# Reshaping a nanobody against a HicB family antitoxin

A tyrosine on a beta strand was the landmark of our site, its ring and its backbone both within a binder's reach. It belonged to the target, a HicB family antitoxin from a type II toxin-antitoxin system of Bacteroidota, possibly represented here by just one domain. Every structure and outcome you will meet was predicted by a structural model, and none was checked by experiment.

The target sequence: MAKNTLQKESNSISLNVQVALFQEDGIWVAYCPALEVSSYGDDEHDAKNAFEEAIGIFLSETERKGTLEKYLLKLGWQLQQKPKPMYNQPHRSLQQNRRLLKKSPRIYNERIAIPVA

The starting nanobody: DVQLQASGGGSVQAGGSLRLSCVASQNISRFPLMGWYRQVPGSQRERVALIAHRRTKYAGSVEGRFTISRDNAKNSIYLQMNNLKPEDSAVYYCRALSLGSYWGQGTQVTVSS

Predicted starting complex, target first:
């Protein structure tokens, strides 16, 4: 099952999110509703690469500023304490986004782990 | 649905500057891609500038002179247009490419030589 999850560990952040990939106006768009992060490219590969860069910068900047958890909660992510702390986003799934699904997007899971000091 | 209202057009001499604004009726952070387009009578709308979360793109004819930006707190995107030329005269439209394709009302820009 595709899930939107984020887990902070002692020296890393692990993120798994669903991403919609679709064309608009001759441009490939990669969009993550769970985080409201997007990018674009000239083809599918470029768009995926640009999105990965955007999400990496998002994670590193919000962690450095100490704003990541506040941002997640603002977007409706929920902290599940057990068996270990994990944030999840049950309300912004791609399957529930009827307007986006009308774009006939390709859907993939983006998995990113970044180091934190 | 989102409503987009563009403003800031007007008349200016060549070499001048204008700043266009586009305010949205909803939180613009939810739009994967937003942009500015322009149209002269009898032609198709042409893409001028795009902005995603962090990435921007410009038409070659405006690169270095135009700057797109977004301010999520004000639900707005902007187009700063510097060193304007007569060929920049057009009706300018903002667009949101999110969950549908939404267009604002146009704002006229007229650059006299």
């Amino acid at each position: 099952m595709a899930k939107n999850t984020l887990q902070k560990e002692s020296n890393s952040i692990s993120l798994n999110v669903q991403v919609a990939l679709f064309q608009e106006d001759g441009i490939w768009v990669a969009y993550c509703p769970a985080l409201e992060v997007s990018s674009y490219g000239d083809d599918e590969h470029d768009a995926k690469n640009a999105f990965e860069e955007a999400i990496g910068i998002f994670l590193s900047e919000t962690e450095r500023k100490g704003t990541l958890e506040k941002y997640l909660l603002k977007l409706g992510w929920q902290l599940q304490q057990k068996p270990k702390p994990m944030y999840n986003q049950p309300h912004r799934s791609l399957q529930q986004n009827r307007r986006l699904l009308k774009k006939s997007p390709r859907i993939y899971n983006e998995r990113i782990a970044i180091p934190v000091a | 649905d989102v409503q987009l209202q563009a403003s800031g057009g007007g008349s200016v001499q060549a070499g001048g500057s204008l700043r266009l604004s586009c305010v949205a009726s909803q939180n613009i952070s939810r739009f994967p891609l937003m942009g500015w387009y322009r149209q002269v009578p009898g032609s198709q709308r042409e893409r001028v500038a795009l902005i995603a979360h962090r990435r921007t793109k410009y038409a070659g004819s405006v690169e270095g002179r135009f700057t797109i930006s977004r301010d999520n707190a004000k639900n707005s995107i902007y187009l700063q247009m510097n060193n304007l030329k007569p060929e920049d005269s057009a009706v300018y439209y903002c667009r949101a490419l999110s969950l549908g394709s939404y267009w604002g009302q146009g704002t006229q820009v007229t650059v006299s030589s």

I number residues sequentially along each chain, without an antibody numbering scheme. That tyrosine was the target's Tyr40, and at the start the nanobody's CDR1 and CDR2 loops lay against its strand. At each step, a script mutated the binder's best design so far, which I call the baseline.

## 1. p.Ala52Gly

We began in CDR2 with p.Ala52Gly, and predicted affinity was lower. The binder's Ala52 had rested its methyl group against the target's Ser39. Glycine removed that group and allowed more backbone freedom, which may have unsettled the loop. The variant could not be placed reliably on the target, so that remained a guess. The baseline stayed.

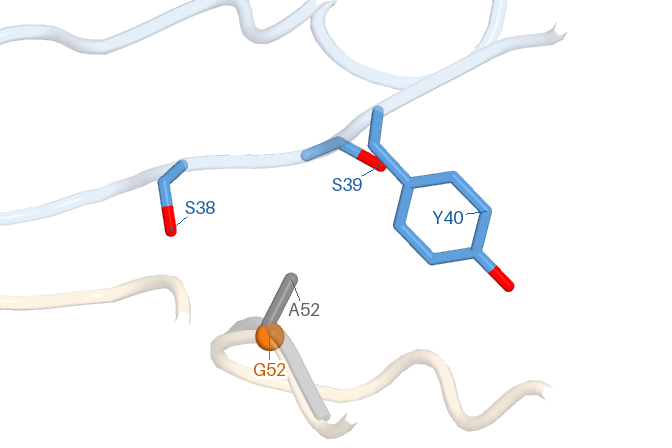
Here p.Ala52Gly is overlaid on the earlier pose near target Ser38, Ser39 and Tyr40, with the old side chain gray, the new one orange and target residues blue. Here and below, any dashes link polar atoms that lie close in one sampled model; some don't hold up in repeat predictions, and the text doesn't count them.

## 2. p.Pro32Phe/p.Arg54Tyr

With p.Pro32Phe/p.Arg54Tyr, the modelled interface improved. In CDR1, proline had touched the target's Tyr31 and made a backbone hydrogen bond to its Ser38. Phenylalanine lost the bond but spread across target Phe22, Val29, Tyr31 and Ser38. In CDR2, tyrosine gave up arginine's salt bridge to target Glu61 and lay against the helix at Ala54 as well as Ile57.

Covering these largely nonpolar surfaces probably outweighed the lost polar contacts, though neither mutation could be credited alone. Both entered the baseline.

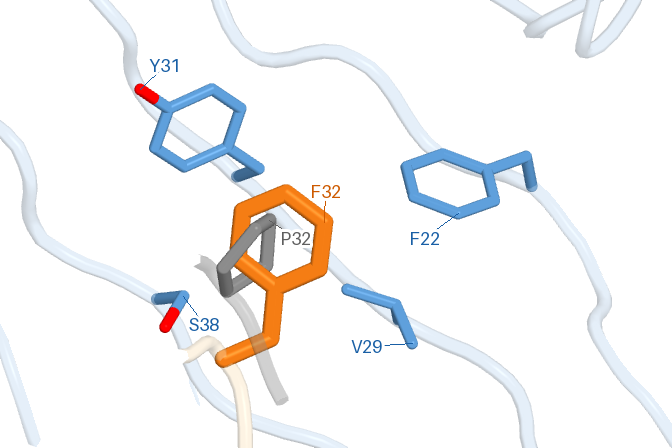
The p.Pro32Phe mutation is shown with target Phe22, Val29, Tyr31 and Ser38.

## 3. p.Leu33Asn/p.Tyr54Ile

The pair p.Leu33Asn/p.Tyr54Ile was predicted to be damaging. The binder's Leu33, in CDR1, had nestled against target Ile27 and Tyr40. Asparagine left Ile27 and hydrogen-bonded to target Ser38 and Ser39, while the binder's Ile54 reached only Ile57 on the target helix. The pose shifted, and binder Phe32 lost most of its packing. The new hydrogen bonds apparently could not repay the lost hydrophobic contact, and the pair was dropped.

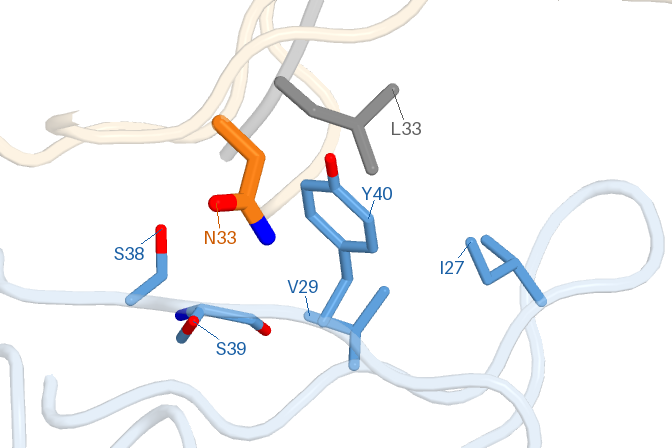
This view shows p.Leu33Asn among target Ile27, Ser38, Ser39 and Tyr40.

## 4. p.Phe32Val/p.Leu99Val

Next came p.Phe32Val/p.Leu99Val, and the modelled interface deteriorated. The binder's Val32 kept target Tyr31 and regained the backbone bond to Ser38, but fell short of Phe22 and Val29. In CDR3, Val99 still touched the target's Arg99 but lost leucine's contact with Leu100 and its backbone bond to Lys103. Valine branches close to the backbone and may have lacked reach at either position. Neither mutation was kept.

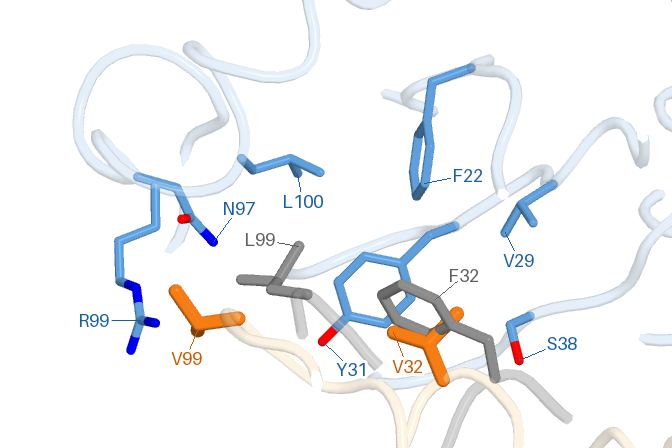
The p.Phe32Val/p.Leu99Val pair appears with target Phe22, Val29, Tyr31, Arg99 and Leu100.

## 5. p.Ile51Leu

Predicted affinity was essentially unchanged by p.Ile51Leu. Before and after, this CDR2 residue only grazed the target's Tyr40, so exchanging one hydrophobic isomer for another presumably altered little that the target could feel. The baseline retained isoleucine.

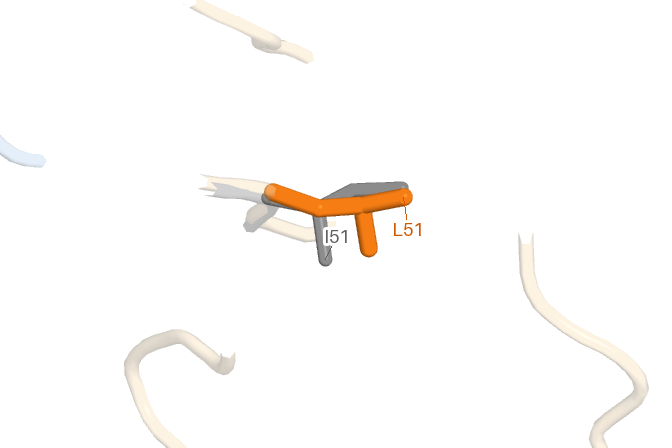
The p.Ile51Leu mutation is shown with no target residue close enough to be drawn.

## 6. p.Arg55Met

After p.Arg55Met, predicted affinity was far lower. Consider what the binder's Arg55 had been doing in CDR2: it packed against target Tyr40 and Ala50, hydrogen-bonded to the Tyr40 backbone and formed a salt bridge with Asp46. Methionine preserved the main-chain bond and the Ala50 contact but lost the rest. It is long and flexible too, but it has no charge and no side-chain hydrogen-bond donors, so arginine's guanidinium group was probably what mattered. Arginine stayed.

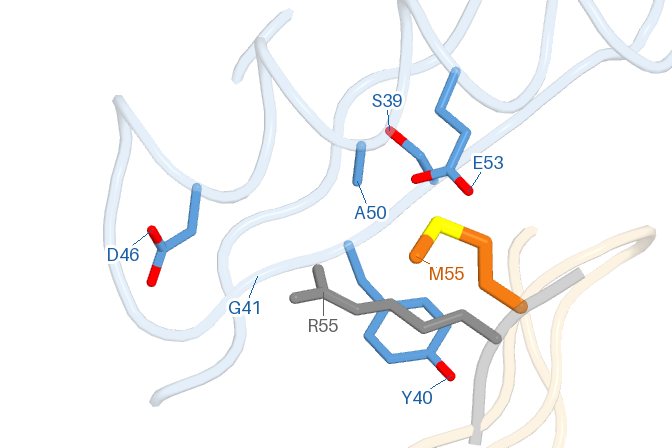
Here p.Arg55Met is drawn beside target Tyr40, Asp46 and Ala50.

## 7. p.Leu33Phe/p.Gly100Arg

The combination p.Leu33Phe/p.Gly100Arg was predicted to be tolerated. The binder's Phe33 met the same target residues as leucine had, Ile27 and Tyr40. In CDR3, arginine put a positive charge near the target's Arg99, which glycine had hardly reached. Either both changes mattered little or they offset each other. The baseline did not change.

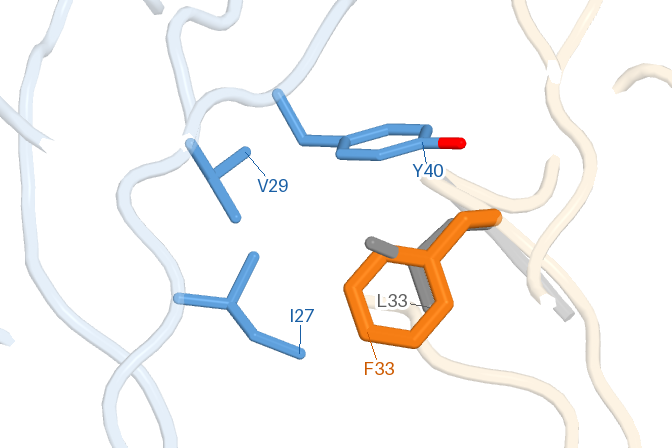
The p.Leu33Phe mutation is shown against target Ile27, Val29 and Tyr40.

## 8. p.Phe31Ser

With p.Phe31Ser, the modelled interface deteriorated sharply. The binder's Phe31, in CDR1, had only brushed target Ser38, and serine only brushed target Glu36, so direct contacts did not explain it. But the pose moved, and the neighbouring Phe32 came away from the target's Phe22, Val29 and Tyr31. I would infer that the ring had supported the loop's shape and held its neighbour in place. The mutation was discarded.

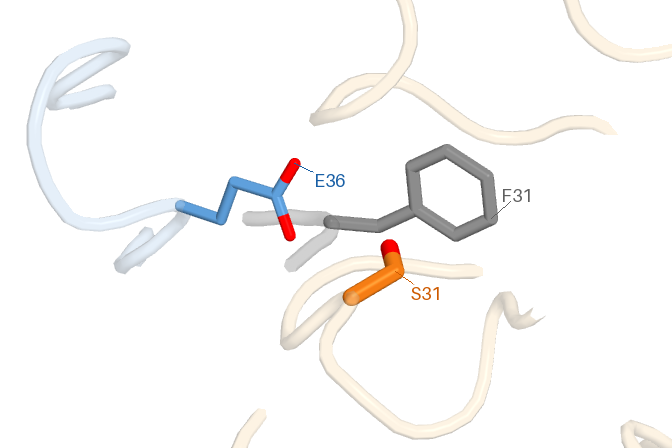
This view shows p.Phe31Ser near target Glu36, with the old binder overlaid on the new pose.

## 9. p.Tyr54Phe

Removing a hydroxyl group with p.Tyr54Phe left predicted affinity about the same. The binder's ring still lay against target Ala54 and Ile57, which suggested that the hydroxyl contributed little on this nonpolar face of the helix. Tyrosine remained in the baseline.

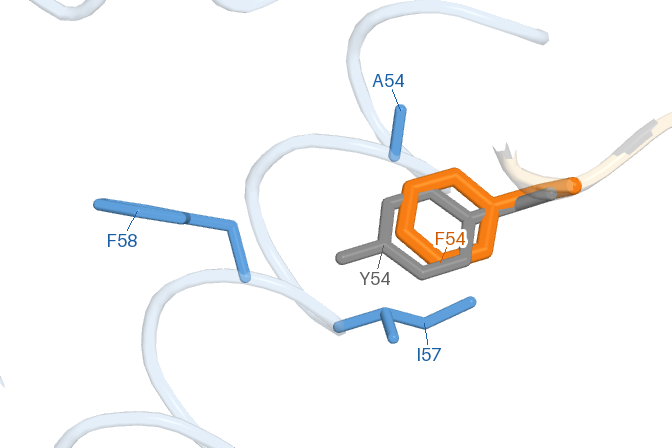
The p.Tyr54Phe mutation appears alongside target Ala54, Ile57 and Phe58.

## 10. p.Leu99Gln

In CDR3, p.Leu99Gln was predicted to be tolerated. Glutamine held on to the target's Arg99 but lost the contacts with Leu100 and Lys103. Meanwhile the binder's Phe32 picked up target Leu100, perhaps compensating. Leucine was evidently not essential here, but with no gain the baseline stood.

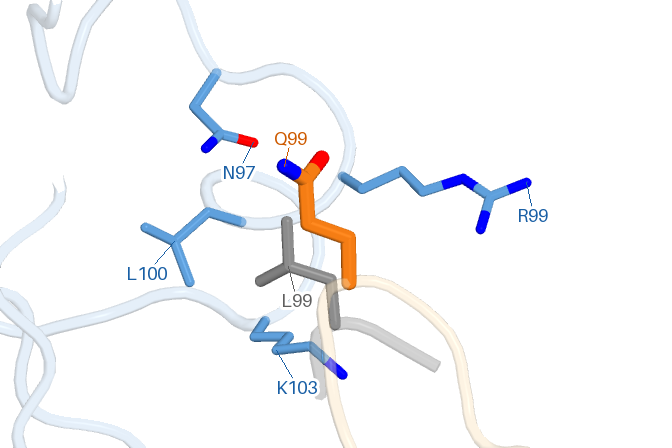
Here p.Leu99Gln is drawn with target Arg99, Leu100 and Lys103.

## 11. p.Leu99Phe/p.Gly100Asp

Predicted affinity was higher with p.Leu99Phe/p.Gly100Asp. The binder's Phe99 kept leucine's contacts with target Arg99, Leu100 and Lys103 and also reached Tyr31, linking the target's helix to its sheet. Asp100, like the glycine before it, had little direct hold on the target in this model. The ring was the more visible explanation, although the two mutations were not separated. Both were carried forward.

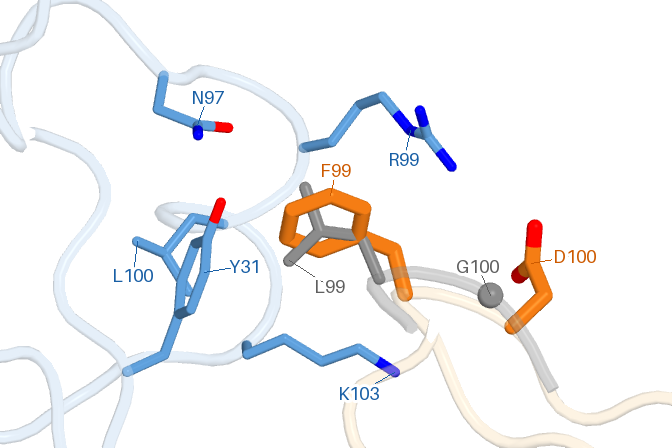
The p.Leu99Phe/p.Gly100Asp pair is shown with target Tyr31, Arg99, Leu100 and Lys103.

## 12. p.Leu33Phe/p.Leu97Ile

When p.Leu33Phe/p.Leu97Ile was introduced, the modelled interface deteriorated. The binder's Phe33 added target Val29 to its contacts, and Ile97 in CDR3 touched target Glu24 just as leucine had. Binder Leu50 lost a backbone bond to target Tyr40, but the contacts offered no clear explanation. Since Phe33 had been tolerated in step 7, suspicion fell on isoleucine's branching, though the baseline had changed in between. Both leucines stayed.

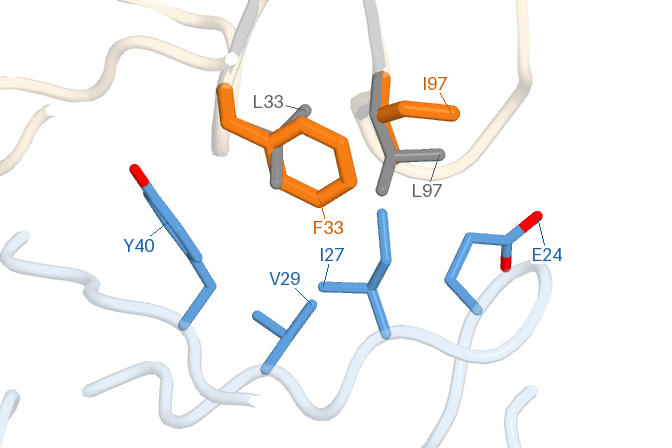
This view shows p.Leu33Phe/p.Leu97Ile with target Glu24, Ile27, Val29 and Tyr40.

## 13. p.Phe32Met/p.Tyr54His

The pair p.Phe32Met/p.Tyr54His made no real difference to predicted affinity. Yet the pose shifted. The binder's Met32 abandoned target Phe22, Val29 and Tyr31 for Glu36. Its His54 lost target Phe58, which tyrosine had by now reached, but kept Ala54 and Ile57 and hydrogen-bonded to Glu53 and the Ala50 backbone. A more polar arrangement thus seemed able to match the hydrophobic one. It did not displace the baseline.

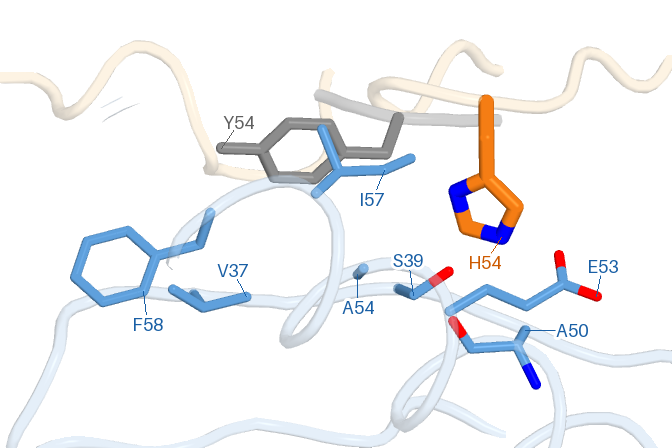
The p.Tyr54His mutation is drawn beside target Ala50, Glu53, Ala54, Ile57 and Phe58.

## 14. p.Ala52Gly

The script returned to p.Ala52Gly, and on this baseline it was predicted to be advantageous. Alanine had been pressing against the target's Tyr40, whereas glycine scarcely met it. Elsewhere, binder Phe32 gained target Ser38, Leu97 gained Ile27, and Phe99 gained Phe22.

Losing the methyl group may have let the binder settle closer, now that larger aromatic residues held it in place. In step 1 those rings had been absent, which could explain the opposite outcome. Glycine joined the baseline.

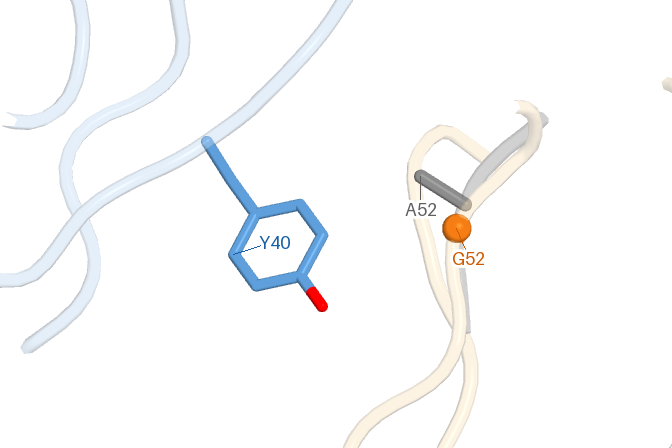
Here p.Ala52Gly is shown next to target Tyr40.

## 15. p.Phe99Val

The mutation p.Phe99Val was predicted to be damaging. The binder's valine maintained the helix contacts with target Arg99, Leu100 and Lys103, but lost Phe22 and Tyr31 on the sheet. Because this change came alone, it was good evidence for the value of the ring, probably through its reach to those aromatic partners. Phenylalanine was retained.

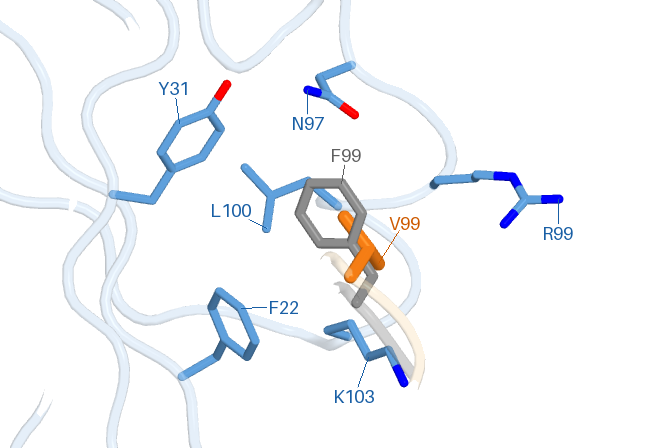
The p.Phe99Val mutation appears among target Phe22, Tyr31, Arg99, Leu100 and Lys103.

## 16. p.Asp100Glu

With p.Asp100Glu, the modelled interface neither improved nor deteriorated. In this baseline, the binder's Asp100 formed a salt bridge with target Arg99 but also sat near the like-charged Glu24. Glutamate lost the bridge and only skimmed Glu24, so attraction and repulsion may have faded together. Aspartate stayed.

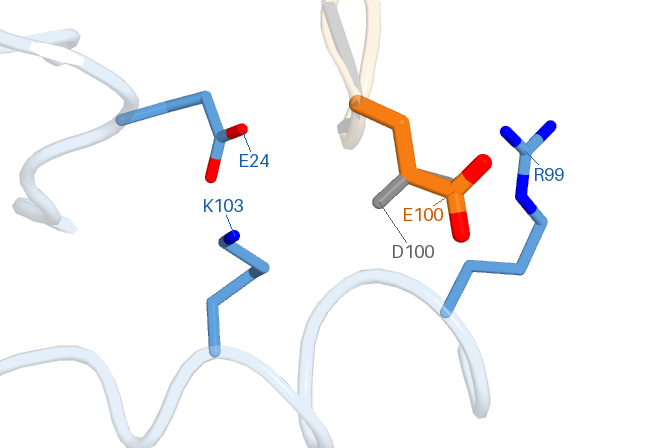
This view shows p.Asp100Glu with target Glu24, Arg99 and Lys103.

## What this target wanted from a binder

The best design came from step 14 and carried p.Pro32Phe/p.Ala52Gly/p.Arg54Tyr/p.Leu99Phe/p.Gly100Asp. Its interface was modelled with confidence, and its predicted affinity was far higher than at the start.

The final sequence: DVQLQASGGGSVQAGGSLRLSCVASQNISRFFLMGWYRQVPGSQRERVALIGHYRTKYAGSVEGRFTISRDNAKNSIYLQMNNLKPEDSAVYYCRALSFDSYWGQGTQVTVSS

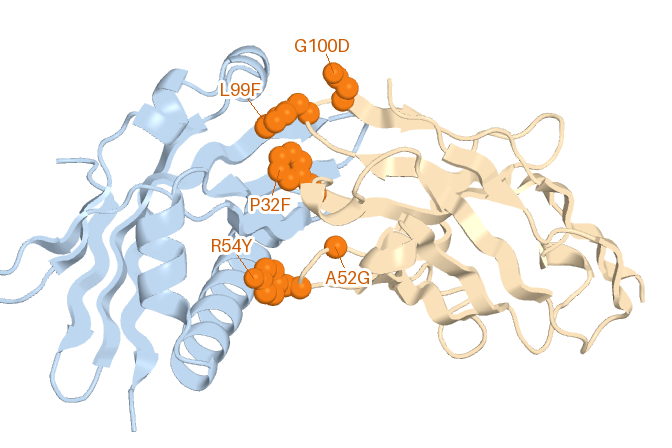
The whole final complex is shown with the target pale blue, the binder pale orange and the side chains that differ from the start as orange spheres.

So what should you take away? The predictions favored aromatic rings at binder positions 32 and 99, covering the target's Phe22 and Tyr31, and another at 54, against the helix at Ala54, Ile57 and Phe58. Tyrosine and phenylalanine served equally at 54, while Met32 with His54 offered a comparable alternative pose.

Around the target's Tyr40, they favored a hydrophobic residue at binder position 33 and, above all, Arg55, which joined that tyrosine's backbone to target Asp46. The binder's Arg47, Lys57 and Arg95 met the acidic loop residues Asp42 and Asp25, though no step tested them. Binder Phe31 mattered despite hardly touching the target, and Gly52 helped only on the later, more aromatic baseline. Binder positions 51 and 100 seemed forgiving.

The predictions argued against removing the charge at binder position 55, replacing the ring at 31 with serine, or shrinking 99 to valine. Less certainly, because they came in pairs, they also disfavored the binder's Val32, Asn33, Ile54 and Ile97.